The target was a DUF4176 domain-containing protein from Fictibacillus: MTEKFPLPIGTVVTLEGSDRPVMIYGRMPIAGDEVLFDYIGCSYPTGHSNSNNNIYFQHCKIQSILHKGYISEEEEDLSIKLEVERERLREDEETSEEGV

The starting binder was this nanobody: QVQLVESGGGVVQTGDSLMLSCTVSGHTFSDNTMGWFRQTPRKQREFVAAIQGVSLFTIYGNSVKGRFTVSRDNAKNMVYLRMNSLKPEDTAVYFCAVGKGGIVIADNPKLVAYWGQGTQVTVSS

The predicted pose of the binder on its target:
């Protein structure tokens, strides 16, 4: 896939290994209070109903984009901040491998 | 206490089908993601399949896509793995798992809340 992180919320994608689409509704979530992902989404068209329906995935797991979300000037600005923060956290993760 | 008990494992031949079952007791997990992992003695646990509770969203590992089907029966608190077109490479211990809050697309065992004890599947050539 040639699109770079981040995709805007409202984007509908297909993921490797699944036939049902996923709609992105958030970026850079922390799952289980421990693991950072690129995206949080819900099954399309079912939608979000509670936290047990969350789908966490990385940008590299996206197979195709069925619909790209709305992009305002605010989204463009936020995308830059998210890209910078993601790269910062990846660098920290690479240098900080110790657990408790 | 929460317990996950797998059943249905065994010895089969290449090309055969097999169905694994997992019974969850101690809690109702109708809303939780349920899944299957597998492990050989020399490799890390490999993701096989997962199914969400409410949406019934499913996802499969690349090595089993098109051959395996995950399903669930929320009334019985059970999850199933139907394995078709079995290959020697599918030989492993298969573990049932309950995810932490809707986890679907992670090859990360940290996101598993509860593991079963495992059931052996052996596919002869």
């Amino acid at each position: 896939m040639t699109e770079k992180f981040p995709l805007p919320i409202g984007t509908v994608v297909t993921l490797e290994g699944s036939d049902r689409p996923v709609m992105i509704y958030g970026r850079m979530p922390i799952a289980g209070d421990e693991v950072l992902f690129d995206y949080i989404g819900c099954s399309y068209p079912t939608g979000h109903s509670n936290s047990n329906n969350n789908i966490y995935f990385q940008h590299c797991k996206i197979q195709s984009i069925l619909h790209k979300g709305y992009i305002s000037e605010e989204e463009e600005d936020l995308s830059i901040k998210l890209e910078v923060e993601r790269e910062r956290l990846r660098e920290d993760e690479e240098t900080s491998e110790e657990g408790v | 206490q929460v317990q996950l008990v797998e059943s249905g494992g065994g010895v089969v031949q290449t090309g055969d089908s097999l169905m694994l079952s997992c019974t969850v007791s101690g809690h109702t997990f109708s809303d939780n993601t349920m899944g299957w992992f597998r492990q050989t003695p020399r490799k890390q646990r490999e993701f096989v399949a997962a199914i969400q509770g409410v949406s019934l969203f499913t996802i499969y590992g690349n090595s089993v896509k098109g051959r395996f089907t995950v399903s669930r029966d929320n009334a019985k608190n059970m999850v199933y793995l139907r394995m078709n077109s079995l290959k020697p490479e599918d030989t492993a211990v298969y573990f049932c798992a309950v995810g932490k809050g809707g986890i679907v697309i992670a090859d990360n065992p940290k996101l598993v809340a509860y593991w079963g004890q495992g059931t052996q599947v052996t596919v002869s050539s």

The site combined target strand residues, including L15, V22, S43, I55 and Y56, with the surrounding loops and K61 on a helix. The binder's CDR2 lay against the target's G17–R20 loop and N53, while CDR3 reached target V35, F37 and K61. Numbering runs sequentially along each chain, without an antibody scheme.

Nothing was measured at the bench, so the structures and their effects on binding are all predictions. Each trial mutated the best design so far, which I call the parent sequence, and only improvements were carried forward.

Trial 1 was D31→V in CDR1, where the aspartate rested against target N52. The way I see it, the prediction was a loss for binding. Valine still met N52, but binder S55 left target T46 and binder I105 changed partners. A polar side chain may suit this asparagine-rich loop better.

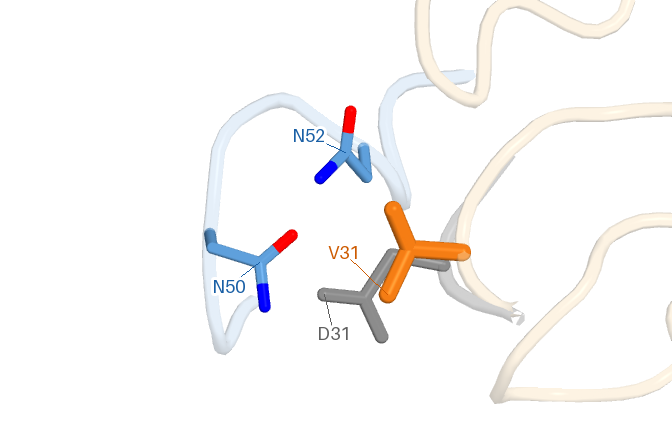
D31→V, with the old side chain in gray, the new one in orange, and target N50 and N52 in blue. These views use one predicted model apiece and draw its polar contacts as dashes; some don't hold up in repeat predictions, and the text doesn't count them.

Trial 2 was D31→V/G53→P, pairing the same mutation beside target N52 with one at a CDR2 glycine that had no stable contact. For this variant, the predicted strength of binding shrank. Valine only grazed N52, and proline brushed target N52 and N53. Since D31→V had already hurt on its own, the proline was not necessarily at fault.

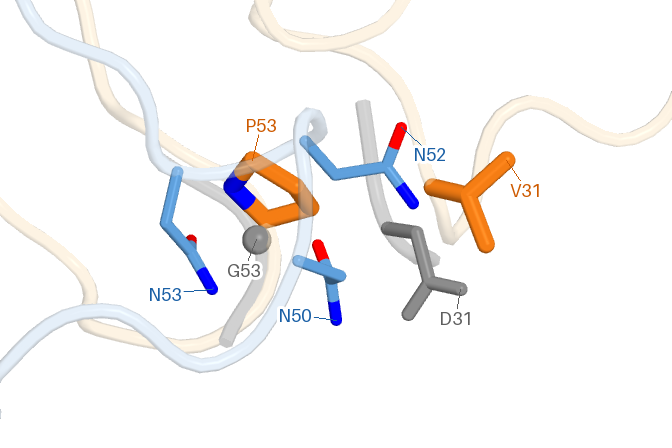
D31→V/G53→P beside target N50, N52 and N53.

Trial 3 made N108→Y in CDR3, where the asparagine just reached target V35. Here the mutation kept predicted binding about steady. Tyrosine lay against target V35 and F37 and hydrogen bonded to target Q58. Binder S55 and I105 lost contacts, however, which may have offset those gains.

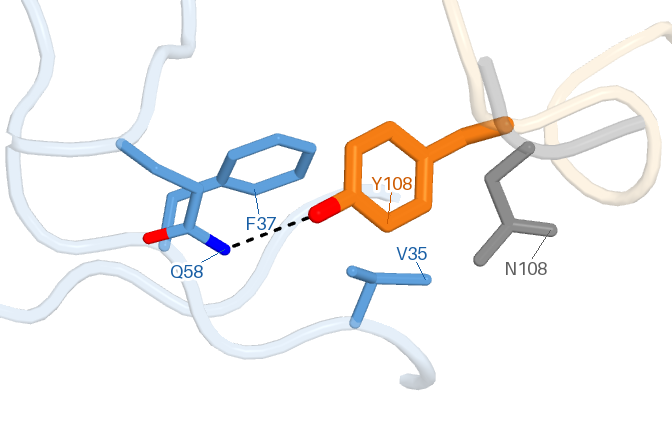
N108→Y with target V35, F37 and Q58.

Trial 4, A106→E, replaced a CDR3 alanine that sat against target F37. After the mutation, the computed affinity was essentially the same. Glutamate gave up F37 and only skimmed target K61, so the opposite charges apparently never formed a useful pair.

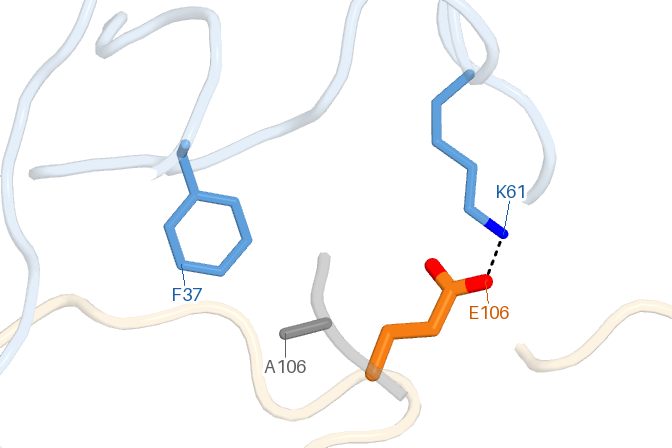
A106→E with target F37 and K61.

Trial 5 was Q52→R/F57→M in CDR2. The glutamine had hydrogen bonded to the target backbone at N53 and N54, and the phenylalanine had nestled among target S18, R20, V22, S43 and I55. The variant was expected to bind far less tightly than the parent sequence. It could not be placed reliably on the target, leaving no new contacts to read and no way to divide the blame.

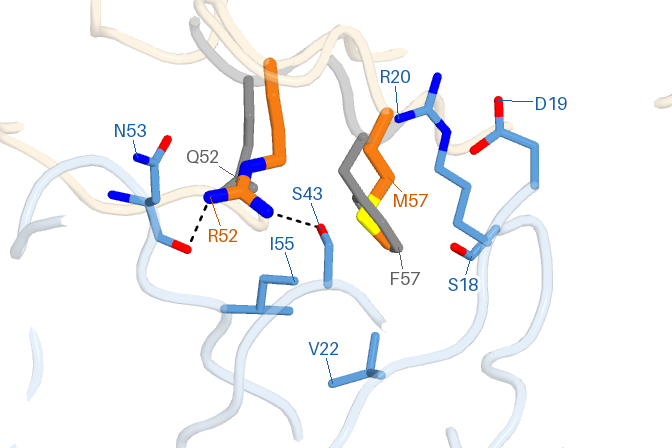
Q52→R/F57→M among target S18, R20, V22, N53 and I55.

Trial 6 was I59→A/K100→S. The CDR2 isoleucine had covered target G17 and S18, while the CDR3 lysine hardly reached target E34. With this pair included, the binder was predicted to fall far short of the parent sequence. No dependable binding geometry emerged. Losing the isoleucine's bulk or a positive charge near E34 could each have contributed.

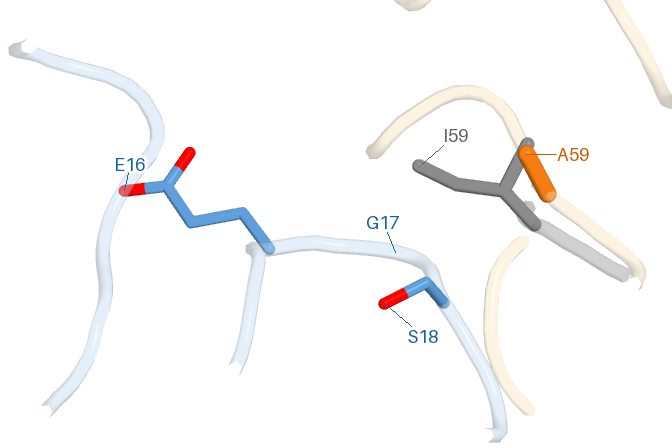
I59→A beside target E16, G17 and S18.

Trial 7, F57→N, changed only the CDR2 ring seated among target S18, R20, V22, S43 and I55. I read this prediction as a large loss for binding. Again the modelled complex was too uncertain to interpret. A small polar amide probably cannot replace a ring that covers valine, isoleucine and the aliphatic stem of an arginine.

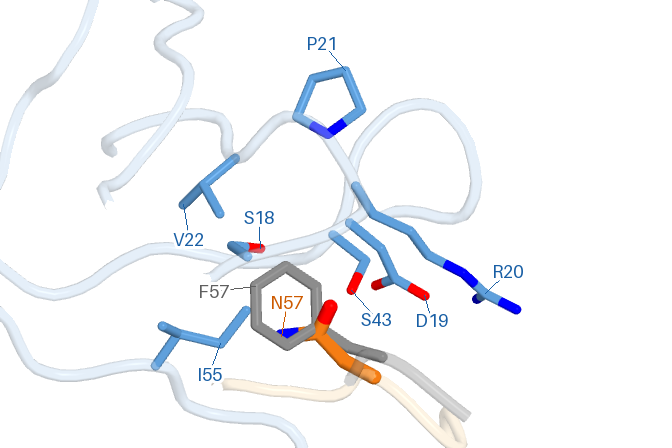
F57→N among target S18, R20, V22, S43 and I55.

Trial 8 made V54→D at a CDR2 position in glancing contact with target S49 and N53. For this variant, the predicted strength of binding grew, and it became the parent sequence. Aspartate itself only brushed N53. Binder L56 took over target T46 from binder S55, which also lost its hydrogen bond to target R20. The contacts do not clearly explain the gain, though aspartate may suit these polar surroundings better than valine.

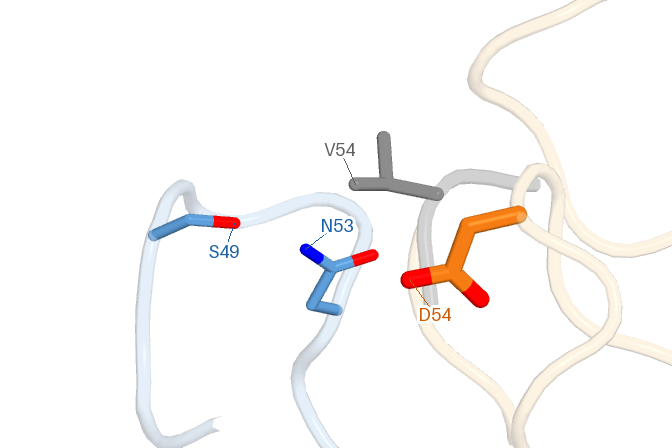
V54→D near target S49 and N53.

Trial 9 was L111→I in CDR3, where leucine spanned target A31, V35 and F37. Here the mutation lowered predicted binding. Isoleucine kept only V35. The two side chains are equal in size, but branching closer to the backbone probably left isoleucine the poorer shape for this hydrophobic patch.

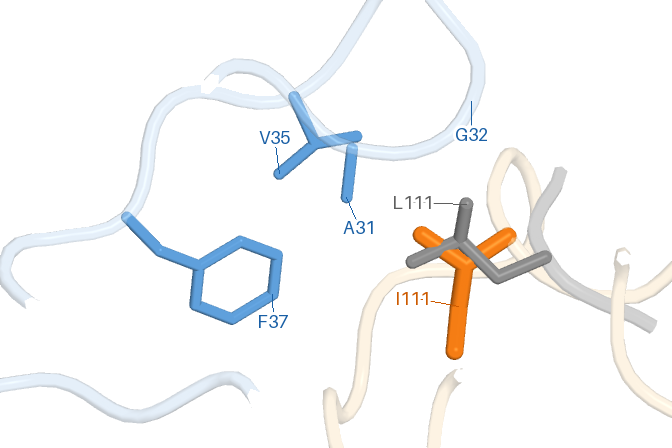
L111→I with target A31, G32, V35 and F37.

Trial 10 was G101→P/N108→R, both in CDR3. The glycine had no lasting contact, and the asparagine lay at the edge of target V35. After these mutations, the computed affinity was much lower. Proline found no partner, and arginine merely skimmed target V35, F37 and Q58. Proline may have strained the loop, or arginine may have suited the patch poorly, but neither was tested alone.

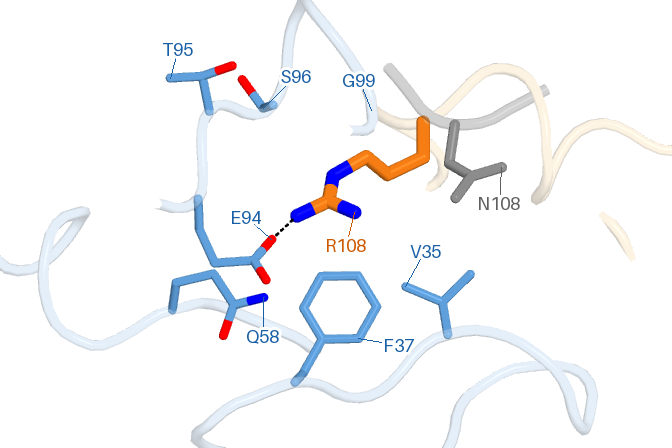
N108→R with target residues including V35, F37 and Q58.

Trial 11 was G53→P/L56→W in CDR2. The glycine had no regular partner, while the leucine leaned on target T46 and hydrogen bonded through its backbone to target R20. The variant was predicted to bind more tightly than the parent sequence, and replaced it. Tryptophan kept both interactions and also lay against R20, while proline lightly touched target N52 and N53. An indole pairs well with arginine and proline can stiffen a loop, so either could have helped.

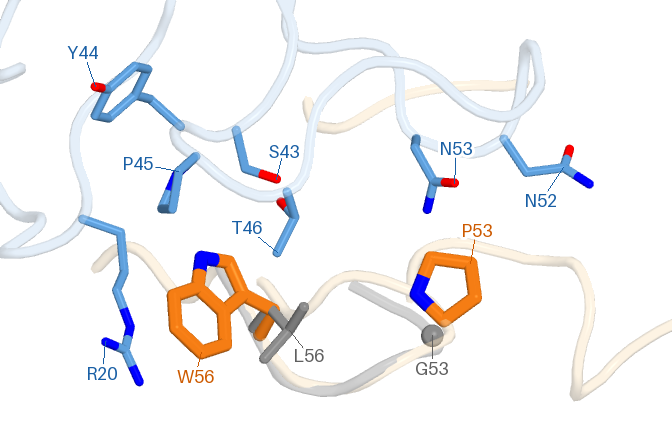
G53→P/L56→W with target R20, S43, T46, N52 and N53.

Trial 12 was Q52→I/S55→G, also in CDR2. The glutamine touched target N53 and hydrogen bonded to its backbone, whereas the serine no longer held any steady contact. As long as both mutations were included, the binder was expected to outbind the parent sequence, so they were carried forward. Isoleucine stayed against N53 without the hydrogen bond, and binder P53 and D54 closed in on that asparagine, D54 adding a backbone hydrogen bond. Glycine made no stable contact, and my inference is that the pair let the loop settle differently.

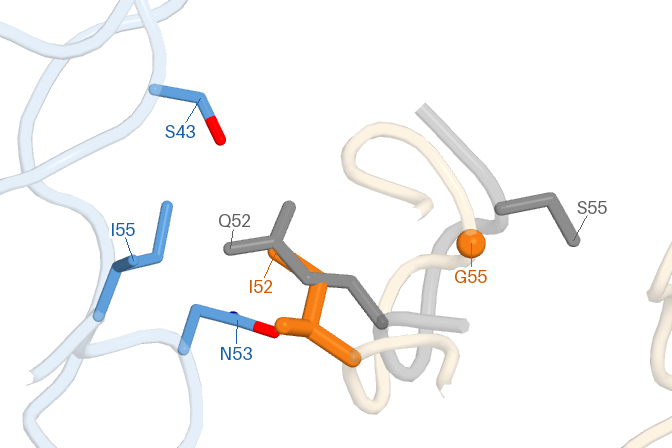
Q52→I/S55→G near target S43, N53 and I55.

Trial 13 made F57→L, at a CDR2 ring that now contacted target L15, S18, R20, V22 and I55. As I see it, this was a loss for modelled binding. Leucine retained only R20. Binder T58 shifted its hydrogen bonding from target S18 to D19, and binder K65 lost a salt bridge to D19. Hydrophobicity alone seemed insufficient without the ring's breadth.

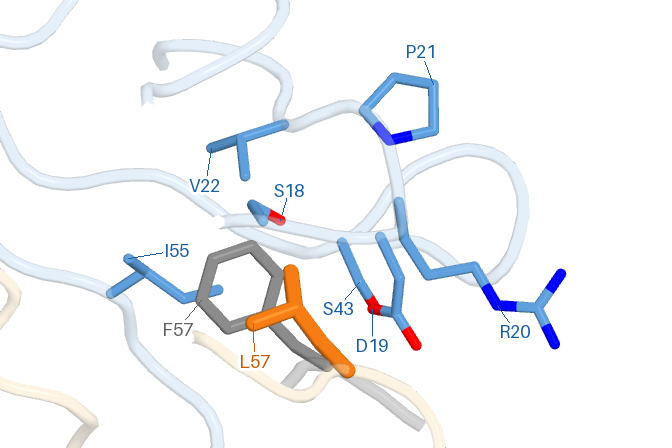
F57→L among target S18, D19, R20, V22 and I55.

Trial 14, I59→F, enlarged the CDR2 residue lying over target G17 and S18. For this variant, the computed strength of binding fell. Phenylalanine met target E16 and G17 but left S18, suggesting that the ring fitted this turn less well than the compact isoleucine.

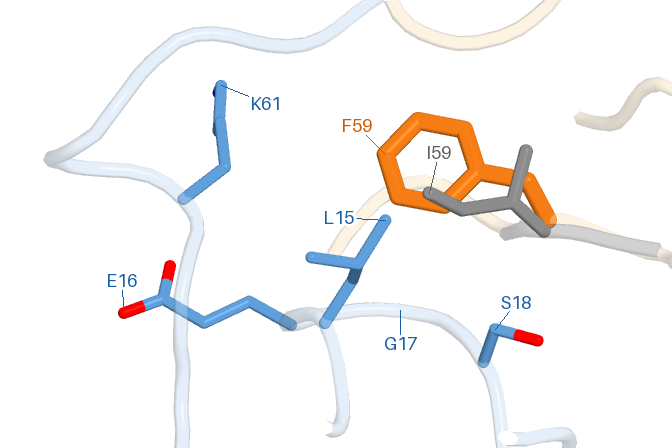
I59→F beside target E16, G17 and S18.

Trial 15 was D31→K/D54→T. The CDR1 aspartate grazed target N52, and the CDR2 aspartate sat against target N53 with a backbone hydrogen bond. Here the pair sharply lowered predicted binding. Lysine remained peripheral, and threonine touched both asparagines and hydrogen bonded to N53. However, binder P53 lost N53, and binder W56 lost its packing against target R20 and S43. Removing the two acidic side chains may have unseated CDR2.

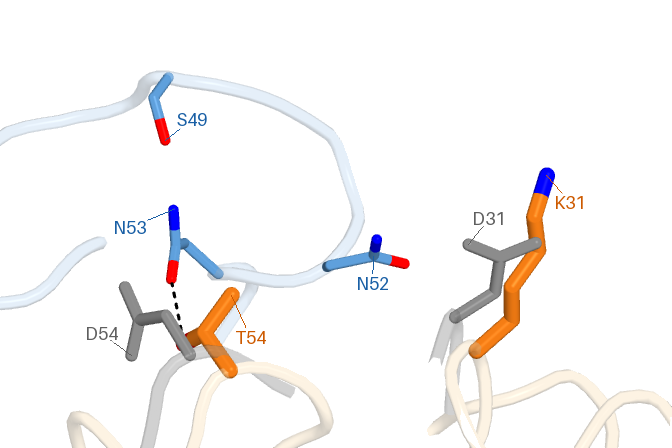
D31→K/D54→T near target S49, N52 and N53.

Trial 16 was D54→H/V104→L, changing the aspartate on target N53 and a CDR3 valine on target I55. After these mutations, the predicted affinity was lower. Histidine preserved the N53 interactions, but leucine lost hold of I55. Binder W56 again slipped from target R20 and S43, and binder K100 lost a salt bridge to target E34. Either mutation could have been responsible.

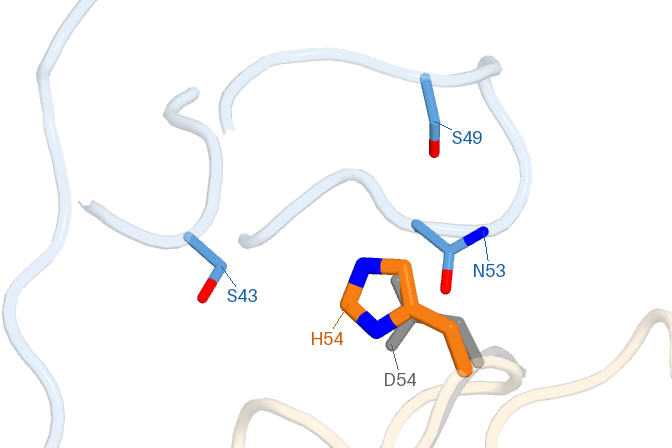
D54→H near target S43, S49 and N53.

Trial 17 was I103→V/L111→F in CDR3. The isoleucine had touched target A31 and Y56, and the leucine target V35 and F37. The variant was expected to bind about as well as the parent sequence, which stayed in place. Both new side chains converged on F37, and binder K100's salt bridge to target E34 disappeared. Packing around F37 may have compensated for the lost contacts.

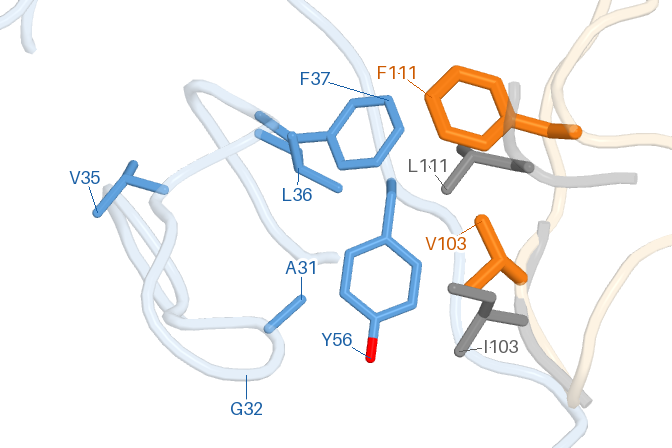
I103→V/L111→F with target A31, V35, F37 and Y56.

The best design overall came from trial 12, carried Q52→I/G53→P/V54→D/S55→G/L56→W, and was predicted to bind far better than the start, with a confidently modelled interface: QVQLVESGGGVVQTGDSLMLSCTVSGHTFSDNTMGWFRQTPRKQREFVAAIIPDGWFTIYGNSVKGRFTVSRDNAKNMVYLRMNSLKPEDTAVYFCAVGKGGIVIADNPKLVAYWGQGTQVTVSS

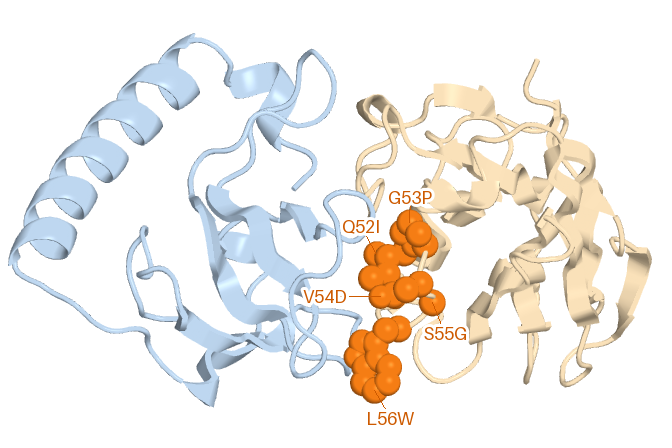
The whole final complex, with the target in pale blue, the binder in pale orange and the side chains that differ from the start as orange spheres.

For this target, the predictions favored a closely fitted CDR2, where every retained mutation lay. The clearest preference was for phenylalanine at binder position 57, against target L15, S18, R20, V22 and I55. Isoleucine suited binder position 59 over target G17 and S18, a loop also held by binder T58, Y60 and K65. Aspartate was favored at binder position 54 beside target N53, and was the only gain isolated by a single mutation. Binder P53 with W56, and I52 with G55, were supported only as pairs, placing a broad ring on target R20 and a snug turn around target N53.

In CDR3, the favored design set hydrophobic I103, V104 and L111 against target A31, V35, F37, I55 and Y56, flanked by salt bridges from binder K100 to target E34 and binder D107 to target K61. Binder positions 106 and 108 tolerated glutamate and tyrosine, respectively, without benefit.

On the binder, the predictions argued against a smaller or polar residue at 57, phenylalanine at 59, isoleucine at 111 and valine at 31. They also disfavored the combinations that replaced D54, trimmed I59 and K100 together, or put proline at 101 with arginine at 108.